Client: The target is the ParE toxin of the parDE type II toxin-antitoxin system from Opitutae.

Target sequence: MRIILRREAEIELIAAAQYYESIRPGLGAAFLNEAENAFGALVQFPAQWRVIQANVRRGLLRRFPYAFYYWEKIPREELEILSISHSKRHPLYWISRHES

Starting nanobody, numbered sequentially: QVQLVESGGGVVQTGDSLMLSCTVSGHIFNIFEMGWFRQTPRKQREFVAAISRLSGGTIYGNSVKGRFTVSRDNAKNMVYLRMNSLKPEDTAVYFCAVSDAYTAKRGSAERYDYWGQGTQVTVSS

Backbone model:
Amino acid sequence: MRIILRREAEIELIAAAQYYESIRPGLGAAFLNEAENAFGALVQFPAQWRVIQANVRRGLLRRFPYAFYYWEKIPREELEILSISHSKRHPLYWISRHES
Amino acid sequence: QVQLVESGGGVVQTGDSLMLSCTVSGHIFNIFEMGWFRQTPRKQREFVAAISRLSGGTIYGNSVKGRFTVSRDNAKNMVYLRMNSLKPEDTAVYFCAVSDAYTAKRGSAERYDYWGQGTQVTVSS
């Protein structure tokens, strides 16, 4: 099982890390490290988070108020991270990415 | 397509320092981990060091911990290996490698998708 980051999700991840780095040196790196660990955990337990819409699942970071959205790309045995955003952002803001 | 080119190898003396460079080109936006391995003719390929492209988190093989430092320059798409306090046992072909997927098991050669051609490092006694 491979974890692929959609371009829009990578942009969101970097923007969030830049925001946290501006608050305190090193906080952006901590955010990225936690996100990377959360994505890596999906390799072993891809279904650990509930489906929220169609075949897309919503995961949460532990130390940061951020949610990430992912789905399994069959038959490639890949999970794609569609988006990552503040957990209070509208839960379906990413929906057009899934249809494209 | 991702292509890797190593440079900086050569012949040095015991105790010297050397820096290896690796240029990563092609479709690199999904590269998550960049690493170094080394190989002698009759031994298994040995993990040396790796760095996360985004977070900068590092891991090191036990035989090089405290002597070698891996770093990267994301703007130039380069990864580096600074090798201090070199020993004859460090003589090997050094390979740059990258992974385009996250994995739970860092430091395993089977998780790296793209490999360079290698650069020879020879440490004289």

Consultant: All structures and binding effects here are model predictions, so experiments might show something different.

Client: Assess whether the nanobody variant A101→G/R111→G is likely to gain or lose affinity.

Consultant: Likely to lose affinity. In CDR3, A101 rests against the target's R2, while R111 has no lasting target contact. With both as glycine, no reliable bound arrangement emerges. Lost packing or a floppier loop could be responsible, and the starting design remains the running best.

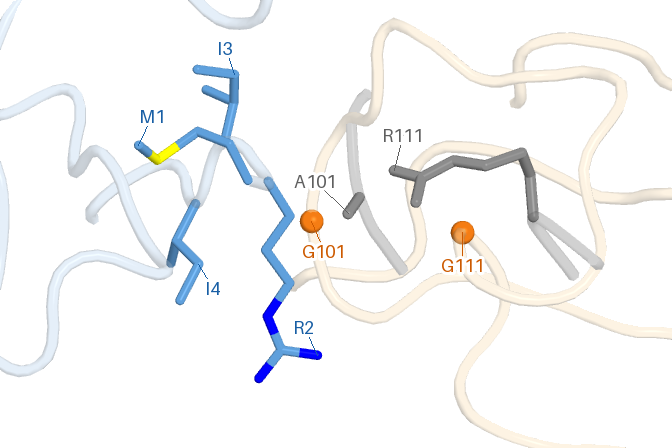
A101→G/R111→G beside target R2 and I3, with old side chains gray, new ones orange and target residues blue. Each close-up shows one of several predicted models, with close polar atoms joined by dashes; only those that persist from model to model count as bonds in the text.

Client: Is binding gained or reduced with F32→R/D100→Q?

Consultant: Gained, by prediction. In CDR1, R32 keeps phenylalanine's packing against target L5 and adds a salt bridge to E10. In CDR3, Q100 gives up aspartate's salt bridge to target R2 and only grazes R2 and I4, but the binder's D113 now pairs with R2. The two changes share the credit and go into the running best.

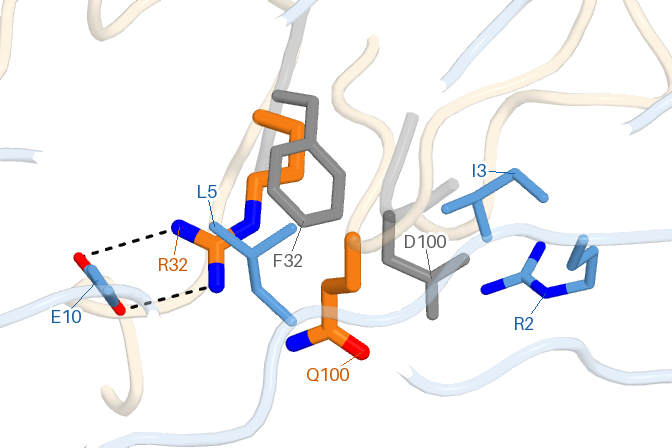
F32→R/D100→Q with target R2, L5 and E10.

Client: What happens to binding if we go with L54→R/S55→V?

Consultant: It is predicted to get much weaker, with no dependable placement on the target. In CDR2, L54 brushes target L13, L32 and E36, while S55 packs against L32 and N33 and hydrogen-bonds to E36. Valine lacks serine's hydroxyl, and arginine brings charge near hydrophobic residues, so either could hurt.

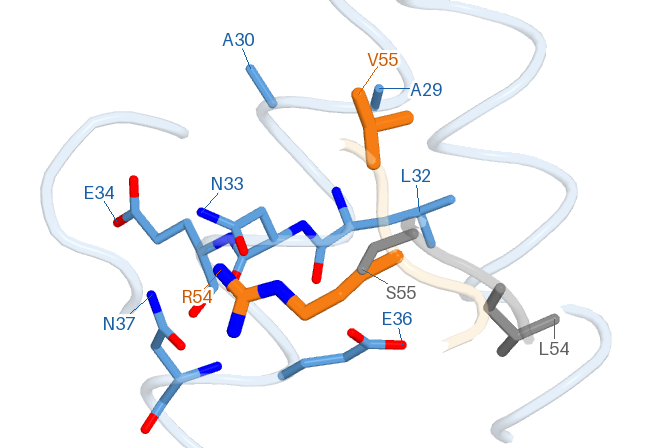
L54→R/S55→V overlaid on the earlier pose, near target L32, N33 and E36.

Client: Is L54→Y alone likely to gain or lose affinity?

Consultant: Likely to lose a great deal, and the complex becomes uncertain. Leucine's contacts are light, but that need not mean there is room for a rigid aromatic ring.

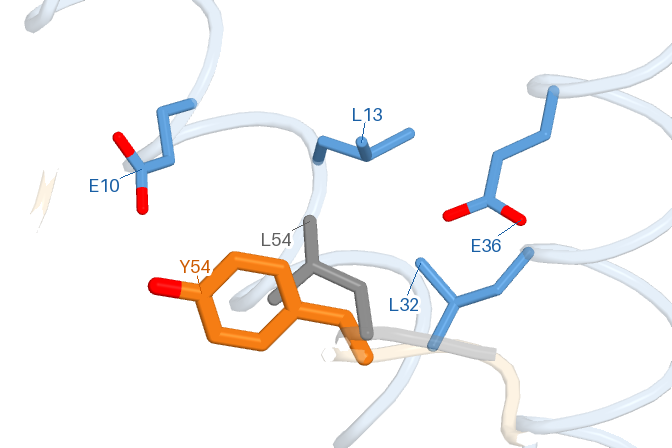
L54→Y overlaid on the earlier pose, near target L13, L32 and E36.

Client: Is binding gained or reduced with Y102→F?

Consultant: Reduced, the prediction says. In CDR3, Y102 forms a backbone hydrogen bond with the target's strand residue I3, packs against L5, E36 and F39, and hydrogen-bonds to E36. Phenylalanine preserves the backbone bond and packing but loses the bond to E36, suggesting that the hydroxyl helps.

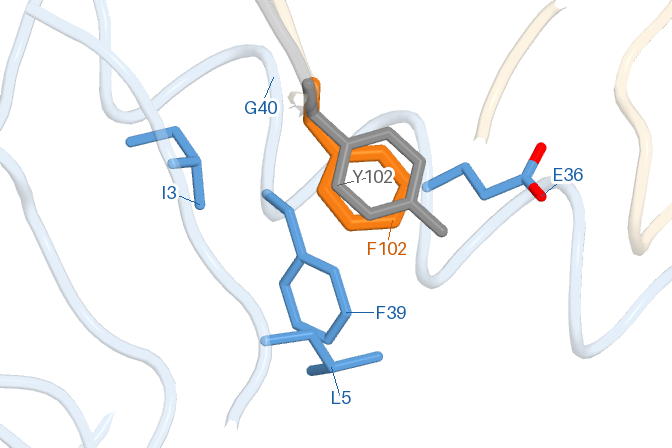
Y102→F with target I3, L5, E36 and F39.

Client: What happens with Q100→M/Y102→D?

Consultant: Predicted binding gets much weaker, and no convincing complex forms. Q100 has little contact to lose. Aspartate at 102 removes the ring and would put negative charge near the target's E36, making it the likelier culprit, though the pair doesn't prove that.

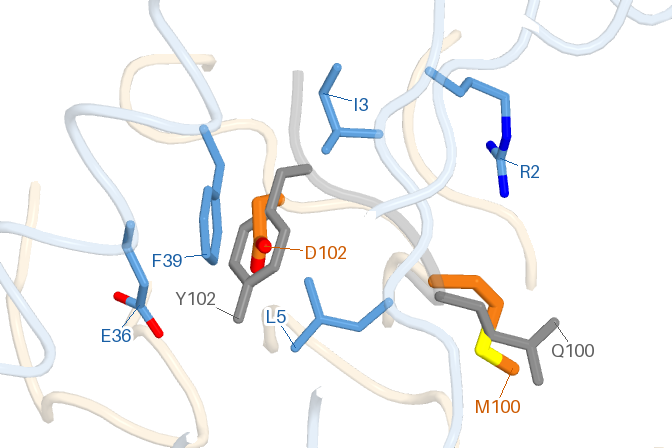
Q100→M/Y102→D overlaid on the earlier pose, near target R2, L5, E36 and F39.

Client: Assess whether A101→M/Y102→V is likely to gain or lose affinity.

Consultant: Likely to lose affinity, with no trustworthy binding position. Valine is hydrophobic but probably too short to span target L5, E36 and F39 as tyrosine does. Methionine may also crowd the spot where A101 meets target R2.

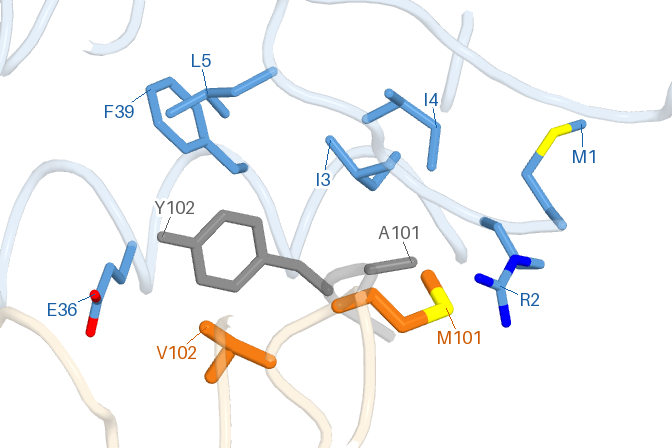
A101→M/Y102→V overlaid on the earlier pose, near target R2, L5, E36 and F39.

Client: Is binding gained or reduced with L54→M/Q100→R?

Consultant: Greatly reduced, by prediction, and the binder's placement is unresolved. Methionine keeps position 54 hydrophobic but alters its shape, while arginine at 100 could repel the target's R2. Their effects can't be separated.

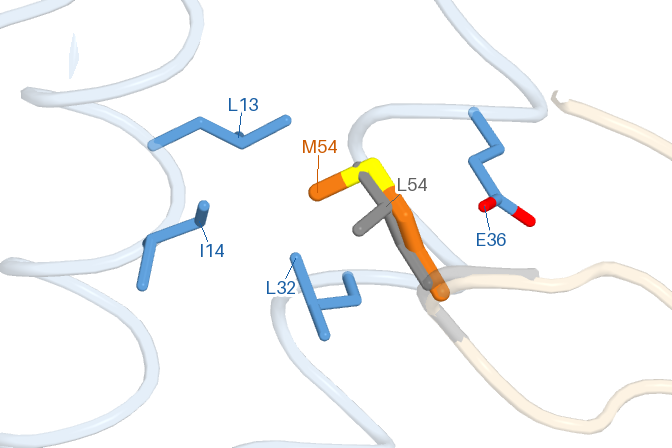
L54→M with target L13, I14, L32 and E36.

Client: What happens if we go with E33→Y/S108→A?

Consultant: Binding is predicted to improve. Neither E33 in CDR1 nor S108 in CDR3 touches the target consistently. Afterwards Y33 just reaches target E36, A108 stays out of contact, and the binder's A104 loses its packing against V43. These contacts explain little, though removing a negative charge near E36 might help. Both changes join the running best.

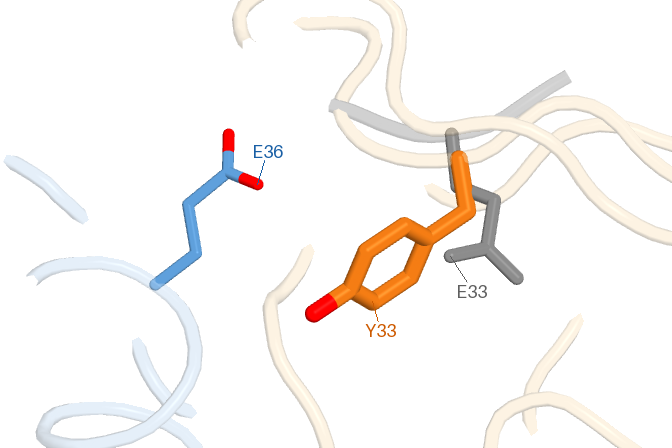
E33→Y with target E36.

Client: Is F29→G/Y102→F likely to gain or lose affinity?

Consultant: Likely to lose affinity. Position 29 in CDR1 only skims target E10, whichever residue it holds. F102 again keeps the packing but drops the hydrogen bond to E36, although glycine's flexibility could also contribute.

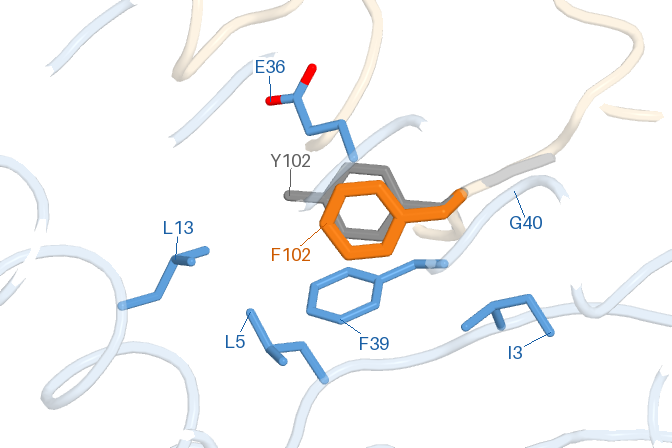
Y102→F with target I3, L5, E36 and F39.

Client: Is binding gained or reduced with R32→M?

Consultant: Sharply reduced, in the prediction, with no settled complex. Methionine could in principle lie against target L5 as arginine does, but it cannot form the salt bridge to E10.

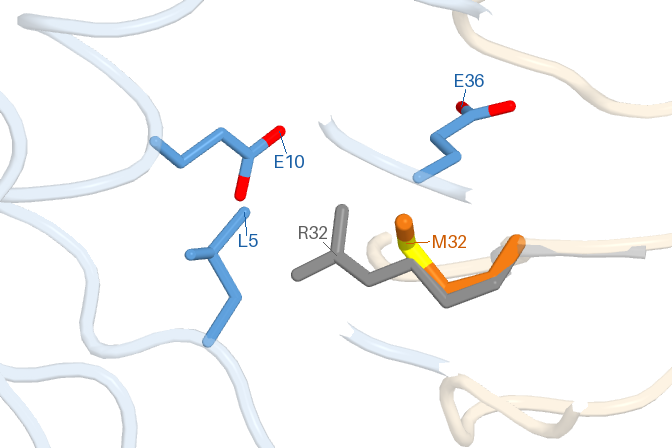
R32→M overlaid on the earlier pose, near target L5 and E10.

Client: What happens with R32→K?

Consultant: Modelled binding gets much weaker. Lysine still packs against target L5, but the E10 salt bridge disappears, as does the hydrogen bond from the binder's Y102 to E36. Positive charge alone seems insufficient here, and arginine's longer reach and broad guanidinium group probably matter.

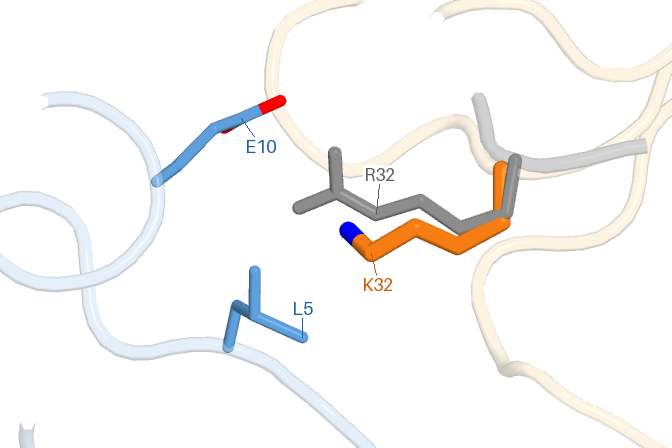
R32→K with target L5 and E10.

Client: Assess whether L54→N is likely to gain or lose affinity.

Consultant: Likely to lose heavily, with no clear docking position. Asparagine is close to leucine in size but polar, which may suit target L13 and L32 poorly. Given the tyrosine result, both shape and hydrophobicity seem to count, though such light contacts don't fully explain the sensitivity.

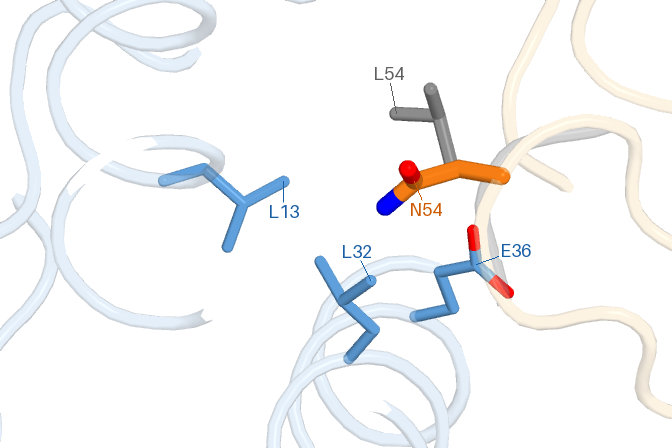
L54→N overlaid on the earlier pose, near target L13, L32 and E36.

Client: Is binding gained or reduced with R32→F/A101→G?

Consultant: Greatly reduced, according to the model. F32 keeps the packing on target L5 but has no bridge to E10, and G101 trades packing on R2 for glancing contact with I3 and I4. The binder's R53 picks up E10, and S55 and Q100 gain backbone hydrogen bonds to E36 and R2. That apparently fails to compensate, especially as S55 stops packing on N33 and Y102 on L5.

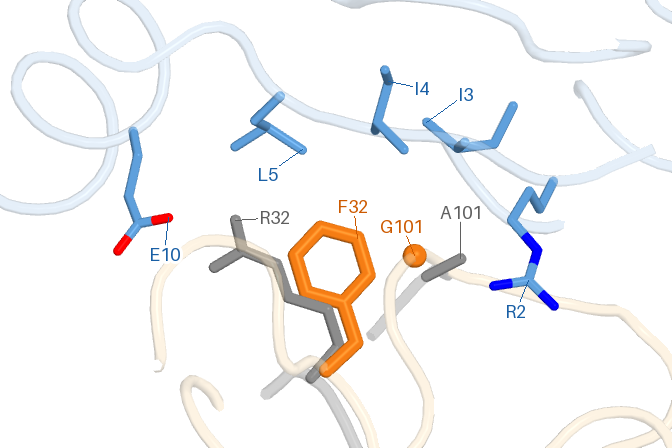
R32→F/A101→G with target R2, I3, I4, L5 and E10.

Client: What happens to binding if we go with A104→L?

Consultant: It is expected to improve. In CDR3, alanine hardly reaches target G40 and V43, whereas leucine packs against N37, G40 and A41. Small residues on that helix plausibly leave room for a larger hydrophobic side chain. The binder also gains a salt bridge from R53 to E10 and a backbone hydrogen bond between S55 and E36, though Y102 loses its bond to E36. This becomes the running best.

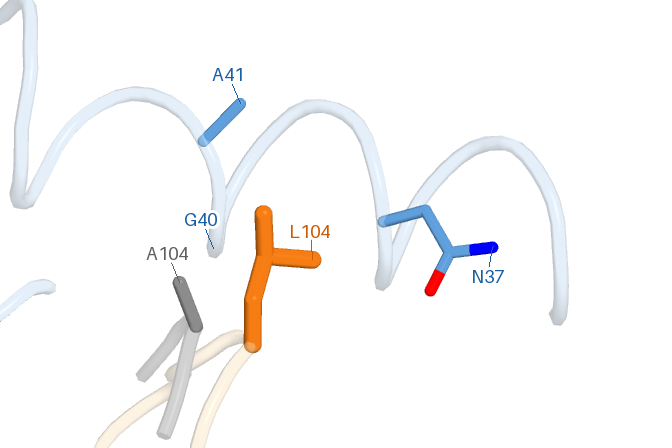
A104→L with target N37, G40 and A41.

Client: Is L54→Y/Y102→F likely to gain or lose affinity?

Consultant: Likely to lose a lot, and no reliable complex emerges. Y102 now has no hydrogen bond to target E36 to surrender, so suspicion falls more on replacing L54, which lightly touches L13, I14, L32 and E36. Each change is also unfavorable alone in an earlier design.

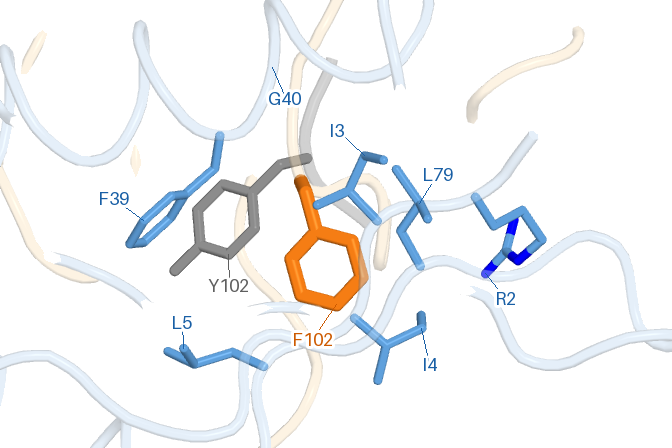
Y102→F overlaid on the earlier pose, near target I3, L5 and F39.

Client: Is binding gained or reduced with R32→F alone?

Consultant: Strongly reduced, by prediction, with the binding position in doubt. Restoring the starting phenylalanine removes this position's salt bridge to target E10. With nothing else changed, this supports arginine's own contribution to the running best.

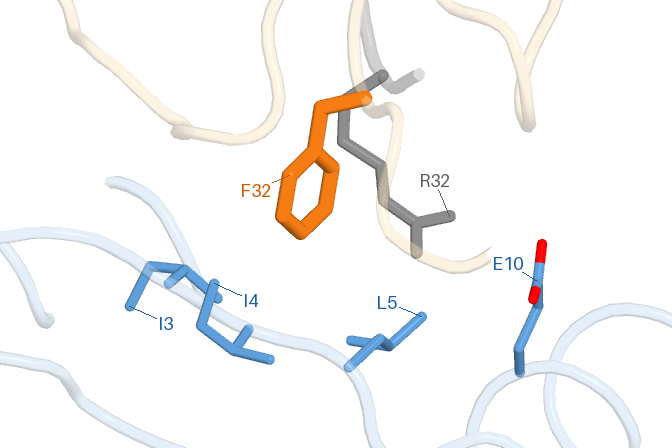
R32→F with target I3, L5 and E10.

Client: What happens with R32→F/L54→Y?

Consultant: Predicted binding gets far weaker, without a credible bound arrangement. The pair removes R32's bridge to target E10 and puts a bulky ring near L13, I14 and L32. Neither change appears to rescue the other.

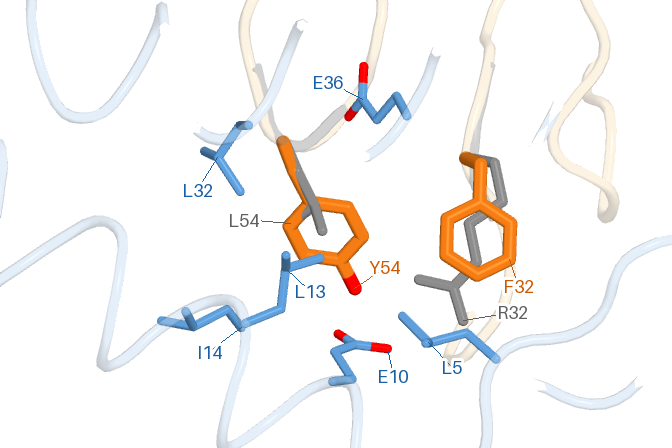
R32→F/L54→Y overlaid on the earlier pose, near target L5, E10, L13 and L32.

Client: Which design is best overall?

Consultant: The one carrying F32→R/E33→Y/D100→Q/A104→L/S108→A. It is predicted to bind far better than the start, with moderate confidence in its interface.

Final sequence: QVQLVESGGGVVQTGDSLMLSCTVSGHIFNIRYMGWFRQTPRKQREFVAAISRLSGGTIYGNSVKGRFTVSRDNAKNMVYLRMNSLKPEDTAVYFCAVSQAYTLKRGAAERYDYWGQGTQVTVSS

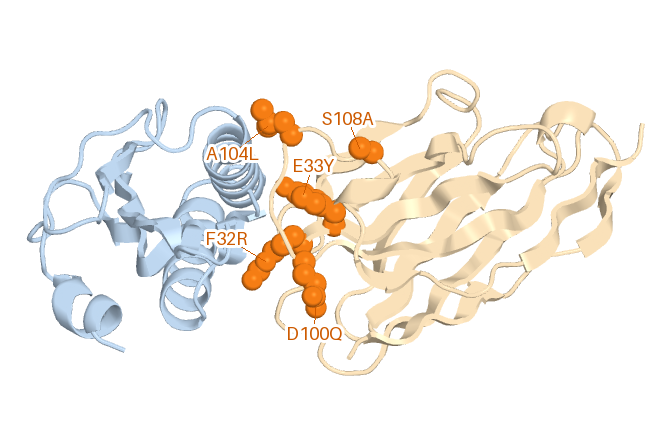
The final complex, with the target pale blue, the binder pale orange and side chains that differ from the start as orange spheres.

Client: What does this target want from a binder?

Consultant: The predictions favor a binder that engages both the N-terminal strand and the neighboring helices. On the strand side, they favor arginine at binder position 32, lying against target L5 while bridging to E10, and tyrosine at 102, bonding to I3's backbone with its ring against L5, E36 and F39. The target's R2 is met by a small A101 and an acidic D113.

Along the helices, they favor leucine at binder position 104, covering target N37, G40 and A41, and leucine at 54 despite its light contacts. The binder's S52 and S55 hydrogen-bond to E36, R53 pairs with E10 and R106 bonds to N37, though none of these four is tested alone. Y33, Q100 and A108 arrive only in paired changes, so their individual value is uncertain.

The predictions argue against lysine, methionine or phenylalanine at 32, aromatic or polar replacements at 54, and phenylalanine at 102. Removing the ring at 102 or replacing A101 also fares poorly, although that evidence comes only from paired changes.